Designing a minibinder against a Bacillales disulfide oxidoreductase

A tryptophan on a helix is the most distinctive residue of the site on this target, a disulfide oxidoreductase from Bacillales. Acidic residues and an arginine share its helix, and two loops lie nearby.

Target sequence: MSQTIIEVYGAEQLCASCVNLPSSTETYDWIQAAIGRTFETEDIAFSYVDIHKPLKEAERSFAQRILNDEYYYPVVLVNGKVVGEGNPRLKSIYKALEDAGIERIRDDRR

The starting design is a helical minibinder of 81 residues: SEEEKKKIAKEVLEKEALKAYKKAKEVKDKEKRLLMYEGISKVLSDKEGIPEVIAFAEEFGLEELIKILEEIAKKLKEKLN

In silico complex, binder last:
């Protein structure tokens, strides 16, 4: 019944300090691919939020915090908890997924 | 001395990862570019992952990433001697 929610908040414009880093949408894309190869994803929902076009009240509140420079986009959240910003690290994301009870894919399967 | 080695390795990895991201951004094939981003993030997470990330790069045919990783391993060996 419960799902683990992974959100990436980002923007099209690259920030000056991260010009050589992946864009926000590329960050969203590679994180999904990496998680899909590593974890069972039946209980994971992925969402991308453009900080300039939030659709929900909760999204507007957090997007405003990023616009107020509290975080460095792209920002990755697992169940509402920030686990990475700017150049998110897989180790932090994977730990949050494990803490949420998401199982890794077994190597002995085809 | 082990704490000093870990600090040196972290500094080398962070510096080389920035160069690696710059090179990856130049890769036109989006699927390969995204796999390179994943590989670089794996290296940044733990230096013990370099052989694992080389195996990952070999599996997906990421020859440029293999060259990058071999250069990083060489620099780590030089700095940690």
């Amino acid at each position: 019944m419960s799902q683990t929610i992974i959100e990436v908040y980002g923007a099209e414009q690259l920030c000056a300090s991260c010009v050589n880093l992946p864009s926000s949408t590329e960050t969203y894309d590679w994180i999904q691919a990496a998680i899909g190869r590593t974890f069972e994803t039946e209980d994971i929902a992925f969402s991308y939020v453009d900080i300039h076009k939030p659709l929900k009240e909760a999204e507007r509140s957090f997007a405003q915090r990023i616009l107020n420079d509290e975080y460095y986009y792209p920002v990755v959240l697992v169940n509402g908890k920030v686990v990475g910003e700017g150049n998110p690290r897989l180790k932090s994301i994977y730990k949050a997924l494990e803490d949420a009870g998401i199982e890794r894919i077994r190597d002995d399967r085809r | 001395s082990e704490e000093e080695k870990k600090k040196i390795a972290k500094e080398v990895l962070e510096k080389e990862a920035l160069k690696a991201y710059k090179k990856a951004k130049e890769v036109k094939d989006k699927e390969k570019r995204l796999l390179m981003y994943e590989g670089i993030s794996k290296v940044l997470s733990d230096k013990e992952g370099i052989p694992e990330v080389i195996a990952f790069a070999e599996e997906f045919g990421l020859e440029e990433l293999i060259k990058i990783l071999e250069e990083i391993a060489k620099k780590l060996k030089e700095k940690l001697n």

The binder's first helix meets the target loop at N20, L21 and P22. Its second helix runs past the target's E26, D29, W30 and R37 to the stretch from N87 to K91. Each variant mutates the incumbent, meaning the best binder design so far. All structures and binding effects here are computed predictions, and none is an experimental finding.

1. What does Y21K/L44K/S45D/F60N do to the binder's affinity for the target? Prediction: it lowers it sharply, so the starting design stays the incumbent. Binder Y21 rests against target L21, P22 and N87 and hydrogen-bonds to N87. Lysine keeps that bond but packs only against P22. Binder K44 trades target R89 for the N87 backbone, D45 bonds to the backbone of target L90 and K91, and N60 makes no lasting contact. Elsewhere, binder Y37 loses its hydrogen bond to target E26. Reduced aromatic packing may contribute, but no single mutation can be blamed.

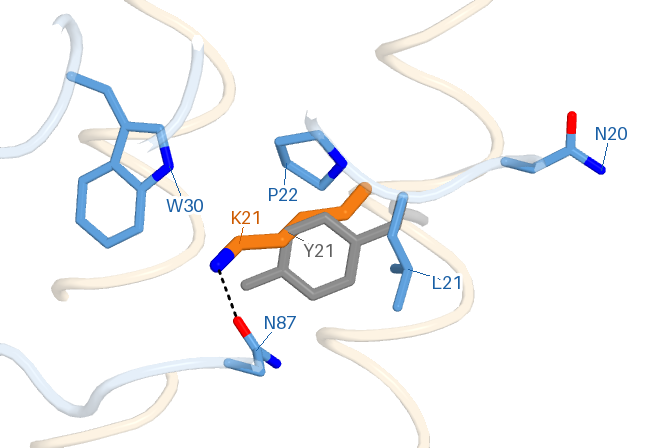
Y21K, with the old side chain in gray, the new one in orange, and target residues including L21, P22 and N87 in blue. Only one of the repeated predictions is pictured each time, with dashes for its possible hydrogen bonds; the description keeps to bonds found in a majority of the models.

2. Does Y21R improve binding, or is it a liability? Prediction: it is a serious liability. The binder can no longer be placed reliably on the target, so there are no new contacts to inspect. A flexible, charged arginine probably cannot replace the tyrosine ring against target L21 and P22.

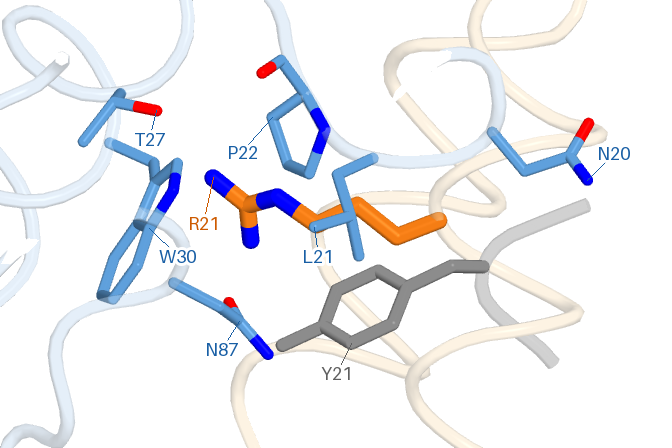
Y21R overlaid on the incumbent's pose, with target L21, P22 and N87.

3. In short, what is the expected effect of K30Y on binding? Prediction: it is expected to diminish binding greatly. K30, on the binder's second helix, forms a salt bridge with target D29, while the variant has no dependable bound arrangement. Losing the charge pair may be more than this particular design can absorb.

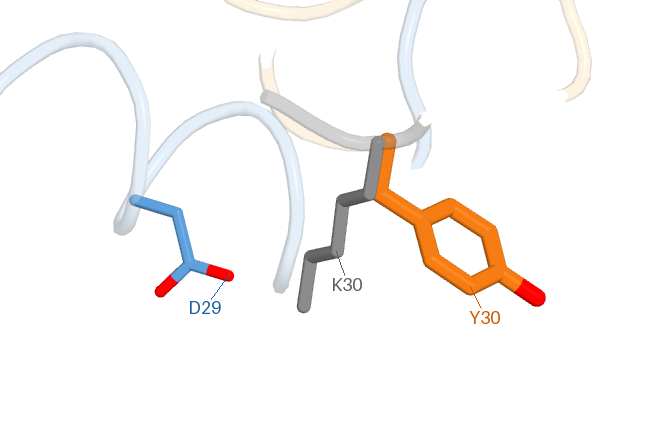
K30Y overlaid on the incumbent's pose, with target D29.

4. What does V27K/L44Y do to affinity? Prediction: it lowers it substantially, and the binder's placement becomes uncertain. Binder V27 sits in a loop without a stable target contact, whereas L44 lies against target R89 and bonds to it through its own backbone. That makes the bulkier tyrosine the likelier cause, though neither mutation is tested alone.

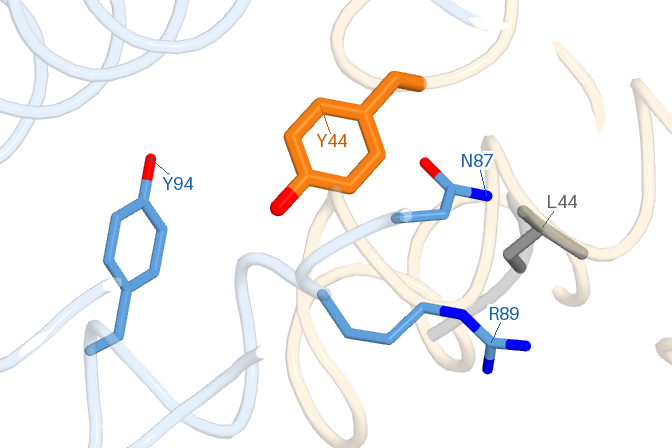
L44Y superimposed on the incumbent's pose, with target N87, R89 and Y94.

5. Is K22A/Y37F/K42L/L44V an improvement or a liability for binding? Prediction: it is a major liability. Binder F37 keeps the tyrosine's packing against target P22, E26 and W30, but lacks the hydroxyl that bonds to E26. The shorter A22 and V44 only graze their target partners, N20 and R89. Binder L42 gains hydrophobic contact with target L90, apparently too little to offset these losses.

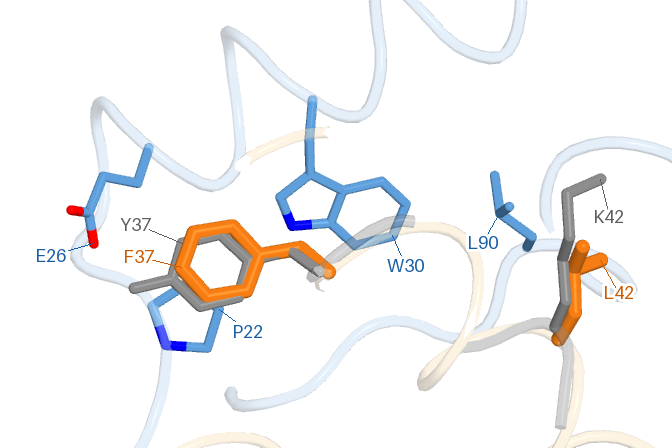
Y37F and K42L, with target P22, E26, W30 and L90.

6. What effect should we expect from E38F/L44E? Prediction: much weaker binding, with no trustworthy model of the complex. In the incumbent, E38 on the second helix touches target A34 and forms a salt bridge with target R37, which phenylalanine cannot do. Glutamate at binder position 44 could in principle pair with target R89, but nothing here shows that it does.

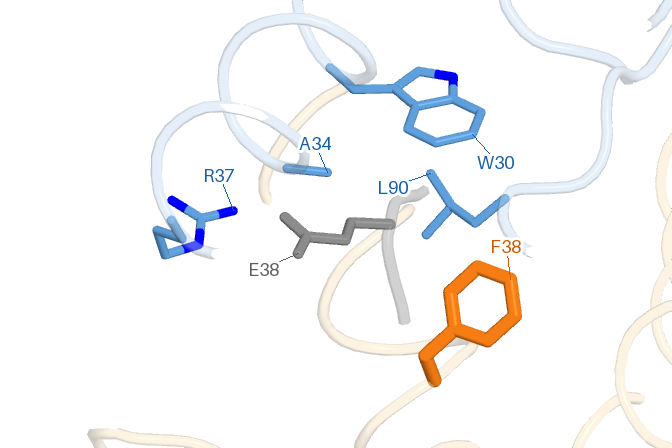
E38F overlaid on the incumbent's pose, with target W30, A34, R37 and L90.

7. What does K25G do to affinity? Prediction: nothing meaningful; affinity holds steady, and the incumbent stays. K25, on the binder's first helix, leans on target N20 and hydrogen-bonds to the L21 backbone. Glycine gives up these contacts, which suggests they are worth little here. A flexible surface lysine often gains about as much from water as from a partner.

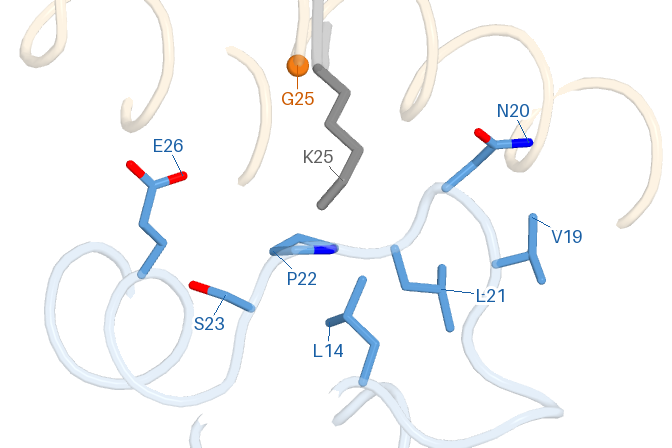
K25G, with target N20, L21, P22 and E26.

8. Does K25I/L35F/Y37R/L44K help binding or hurt it? Prediction: it hurts badly, leaving no reliable placement. Binder K25 has just proved dispensable, L35 only brushes target R37, and L44 lies against target R89. Y37R is a natural suspect because it removes the ring that fits against target P22, E26 and W30, but the other mutations may share the blame.

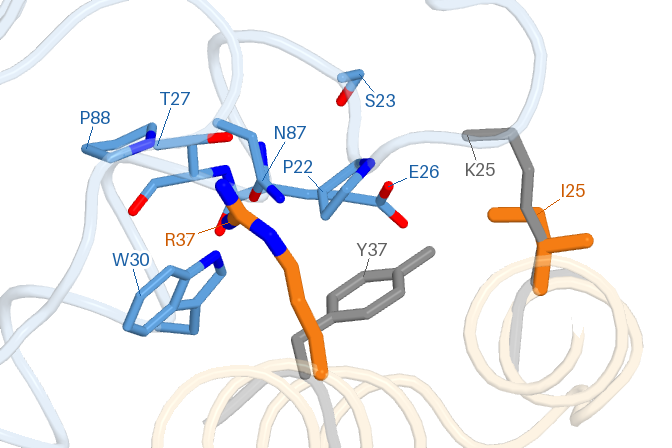
K25I and Y37R superimposed on the incumbent's pose, with target P22, E26 and W30.

9. Briefly, what is the expected effect of E38Y? Prediction: it is expected to diminish binding greatly, and the bound arrangement is uncertain. This time binder position 38 changes alone. The likely cost is the lost salt bridge to target R37, a poor fit for a large ring beside target A34, or both. The same reasoning fits E38F in variant 6.

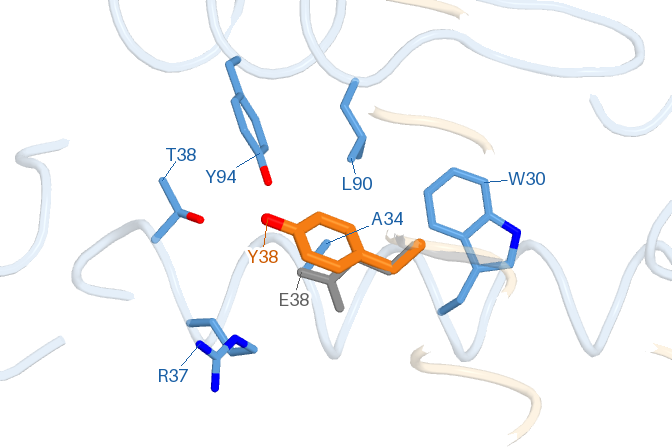
E38Y, with target W30, A34, R37 and L90.

10. What does Y37V do to affinity? Prediction: it lowers it steeply, and no convincing complex forms in the model. Valine is hydrophobic, but probably too short to span target P22, E26 and W30 as binder Y37 does, and its side chain cannot hydrogen-bond to E26. The starting design is still the incumbent.

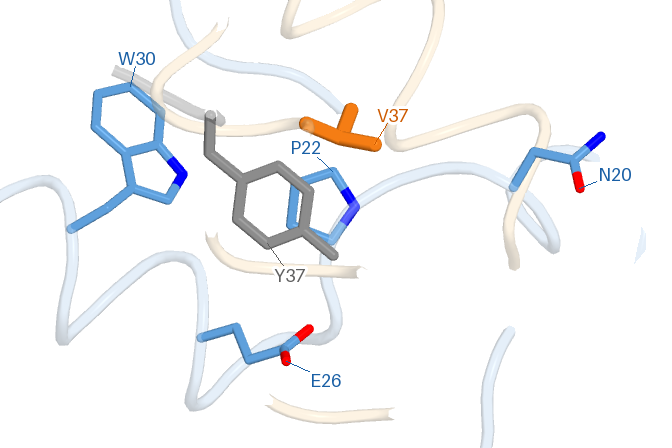
Y37V overlaid on the incumbent's pose, with target P22, E26 and W30.

11. Does S41N improve binding, or is it a liability? Prediction: it improves binding, and this variant becomes the incumbent. S41, on the binder's second helix, sits against target W30 and L90 and hydrogen-bonds to the L90 backbone. Asparagine keeps the W30 contact and bonds to the backbone of both P88 and L90. Its longer amide side chain, which can donate and accept hydrogen bonds, seems to reach backbone that serine cannot.

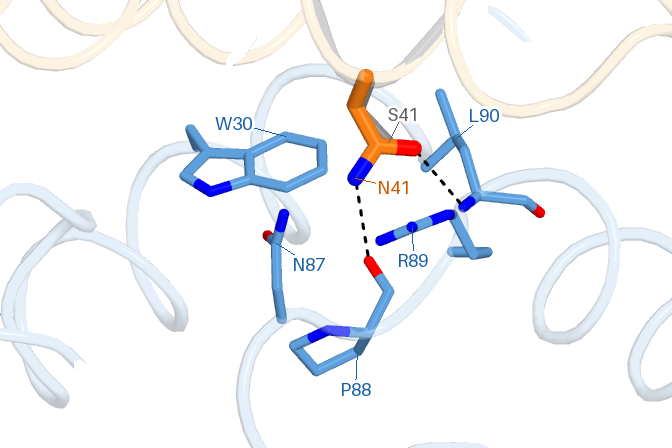
S41N, with target W30, P88 and L90.

12. What is K22G/S45D expected to do to binding? Prediction: it should enhance binding, and both mutations are carried forward. In the incumbent, S45 only skims target R89 and K91. Aspartate packs against both, forms a salt bridge with R89 and bonds to the K91 backbone. Binder G22 largely lets go of target N20, while binder L18 gains contact with target L21. An acid beside basic residues plausibly explains the gain, although S45D is never isolated and also appears in the unsuccessful variant 1, without this salt bridge.

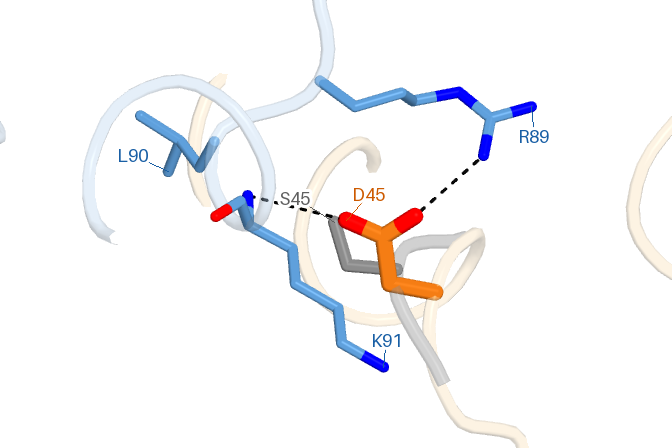
S45D, with target R89, L90 and K91.

13. What does Y21H/L44F do to affinity? Prediction: it lowers it, so the incumbent stays. Binder H21 still lies along the target loop, at N20, L21 and P22, but loses the tyrosine's packing and hydrogen bond with N87. Binder F44 contacts target R89 as leucine does, and binder L18 parts from target L21. The smaller histidine may be unable to bridge the two target loops, though F44 could also contribute.

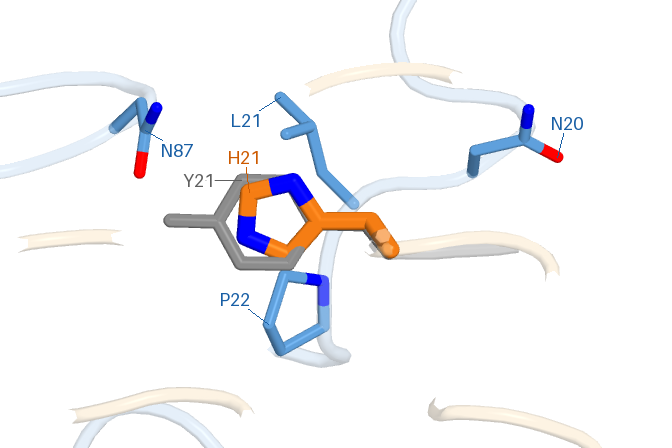
Y21H, with target N20, L21, P22 and N87.

14. Does L18K/F56W strengthen binding or weaken it? Prediction: neither; it is neutral and is not kept. On the binder's first helix, position 18 swaps packing against target L21 for a hydrogen bond from its own backbone to target N20. On the third helix, W56 is as marginal a partner for target R37 as F56 is. Both positions appear peripheral, unless their effects cancel.

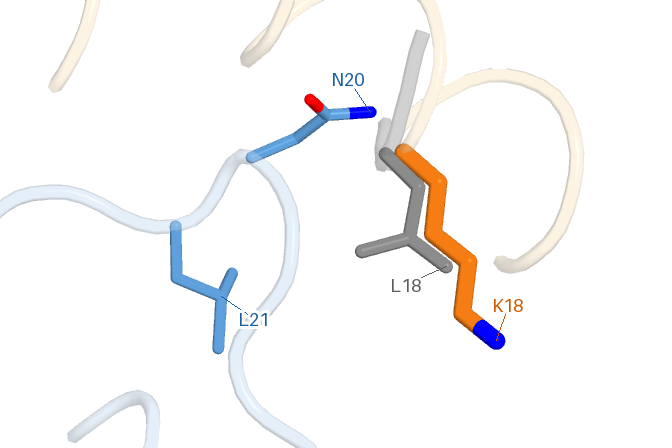
L18K, with target N20 and L21.

15. What is the expected effect of K30Y/L44R/G49N/E64L? Prediction: it is expected to enhance binding, and the whole set joins the incumbent. Where binder L44 simply rests on target R89, R44 also hydrogen-bonds to target N87 and to the backbone of N87 and P88, despite bringing its positive charge near R89. Binder Y30 replaces the salt bridge to target D29 with a hydrogen bond and packs against E26 and D29. Binder N49 and L64 make no stable contact. New salt bridges link binder E14 to target R89 and binder K25 to target E26. K30Y alone is predicted to be very harmful in variant 3, so either its effect depends on its surroundings or the other mutations outweigh it.

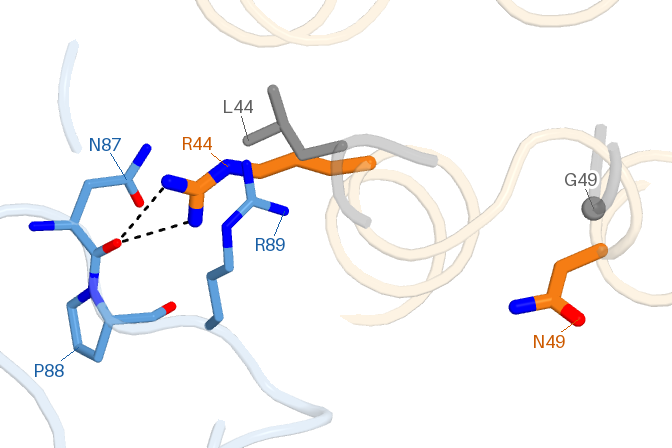
L44R and G49N, with target N87, P88 and R89.

16. What does E14W/E38Q do to affinity? Prediction: it lowers it sharply, and the incumbent stays. On the binder's first helix, W14 loses the glutamate's salt bridge to target R89 and finds no lasting contact in return. Binder Q38 hydrogen-bonds to target R37 and touches L90, but has no charge to pair with the arginine. Losing these charge pairs probably explains the drop, though their shares cannot be separated.

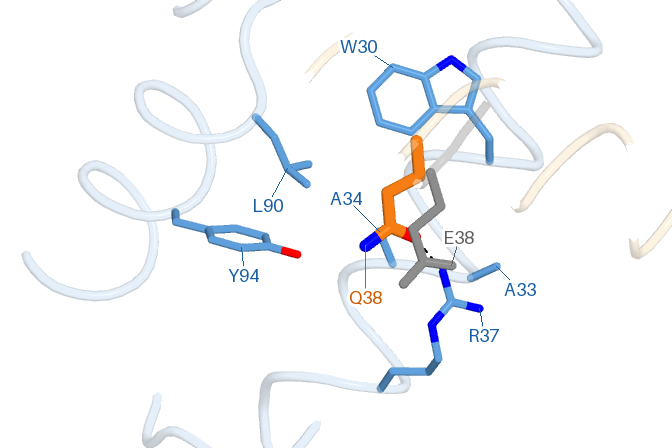
E38Q, with target W30, A34, R37 and L90.

The best design overall is variant 15, which carries K22G/K30Y/S41N/L44R/S45D/G49N/E64L. It is predicted to bind far better than the starting design, and its interface is modelled with confidence.

Final sequence: SEEEKKKIAKEVLEKEALKAYGKAKEVKDYEKRLLMYEGINKVRDDKENIPEVIAFAEEFGLELLIKILEEIAKKLKEKLN

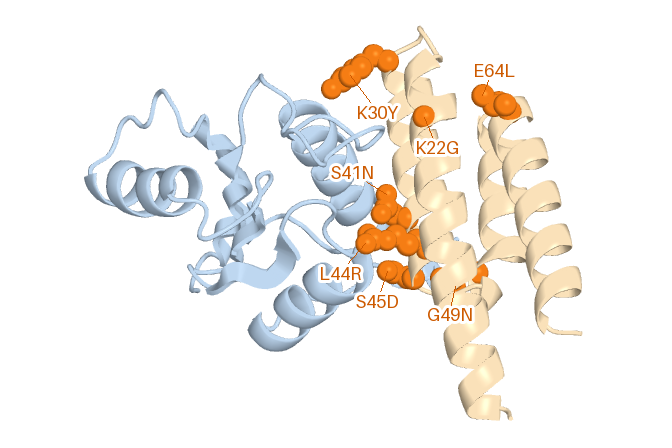
The whole final complex, with the target in pale blue, the binder in pale orange, and side chains that differ from the start as orange spheres.

The predictions favor a binder anchored by tyrosines at positions 21 and 37, each supplying both a ring and a hydrogen bond. Binder Y21 links target L21 and P22 to N87, while Y37 covers target P22 and W30 and bonds to E26. They also favor acidic side chains facing the target's arginines: binder E38 for R37, and D45 and E14 for R89.

Along the target backbone from N87 to L90, the predictions prefer polar side chains with enough reach, namely binder N41 and R44. Only S41N is shown to help by itself, and in the final model it keeps its contact with target W30 but no longer shows its backbone bonds. Binder positions 18, 22, 25 and 56 appear more tolerant, while tyrosine at position 30 succeeds only alongside other mutations. The changes to avoid, on these predictions, are smaller or charged replacements for binder Y21 and Y37, and aromatic or other neutral residues in place of binder E38.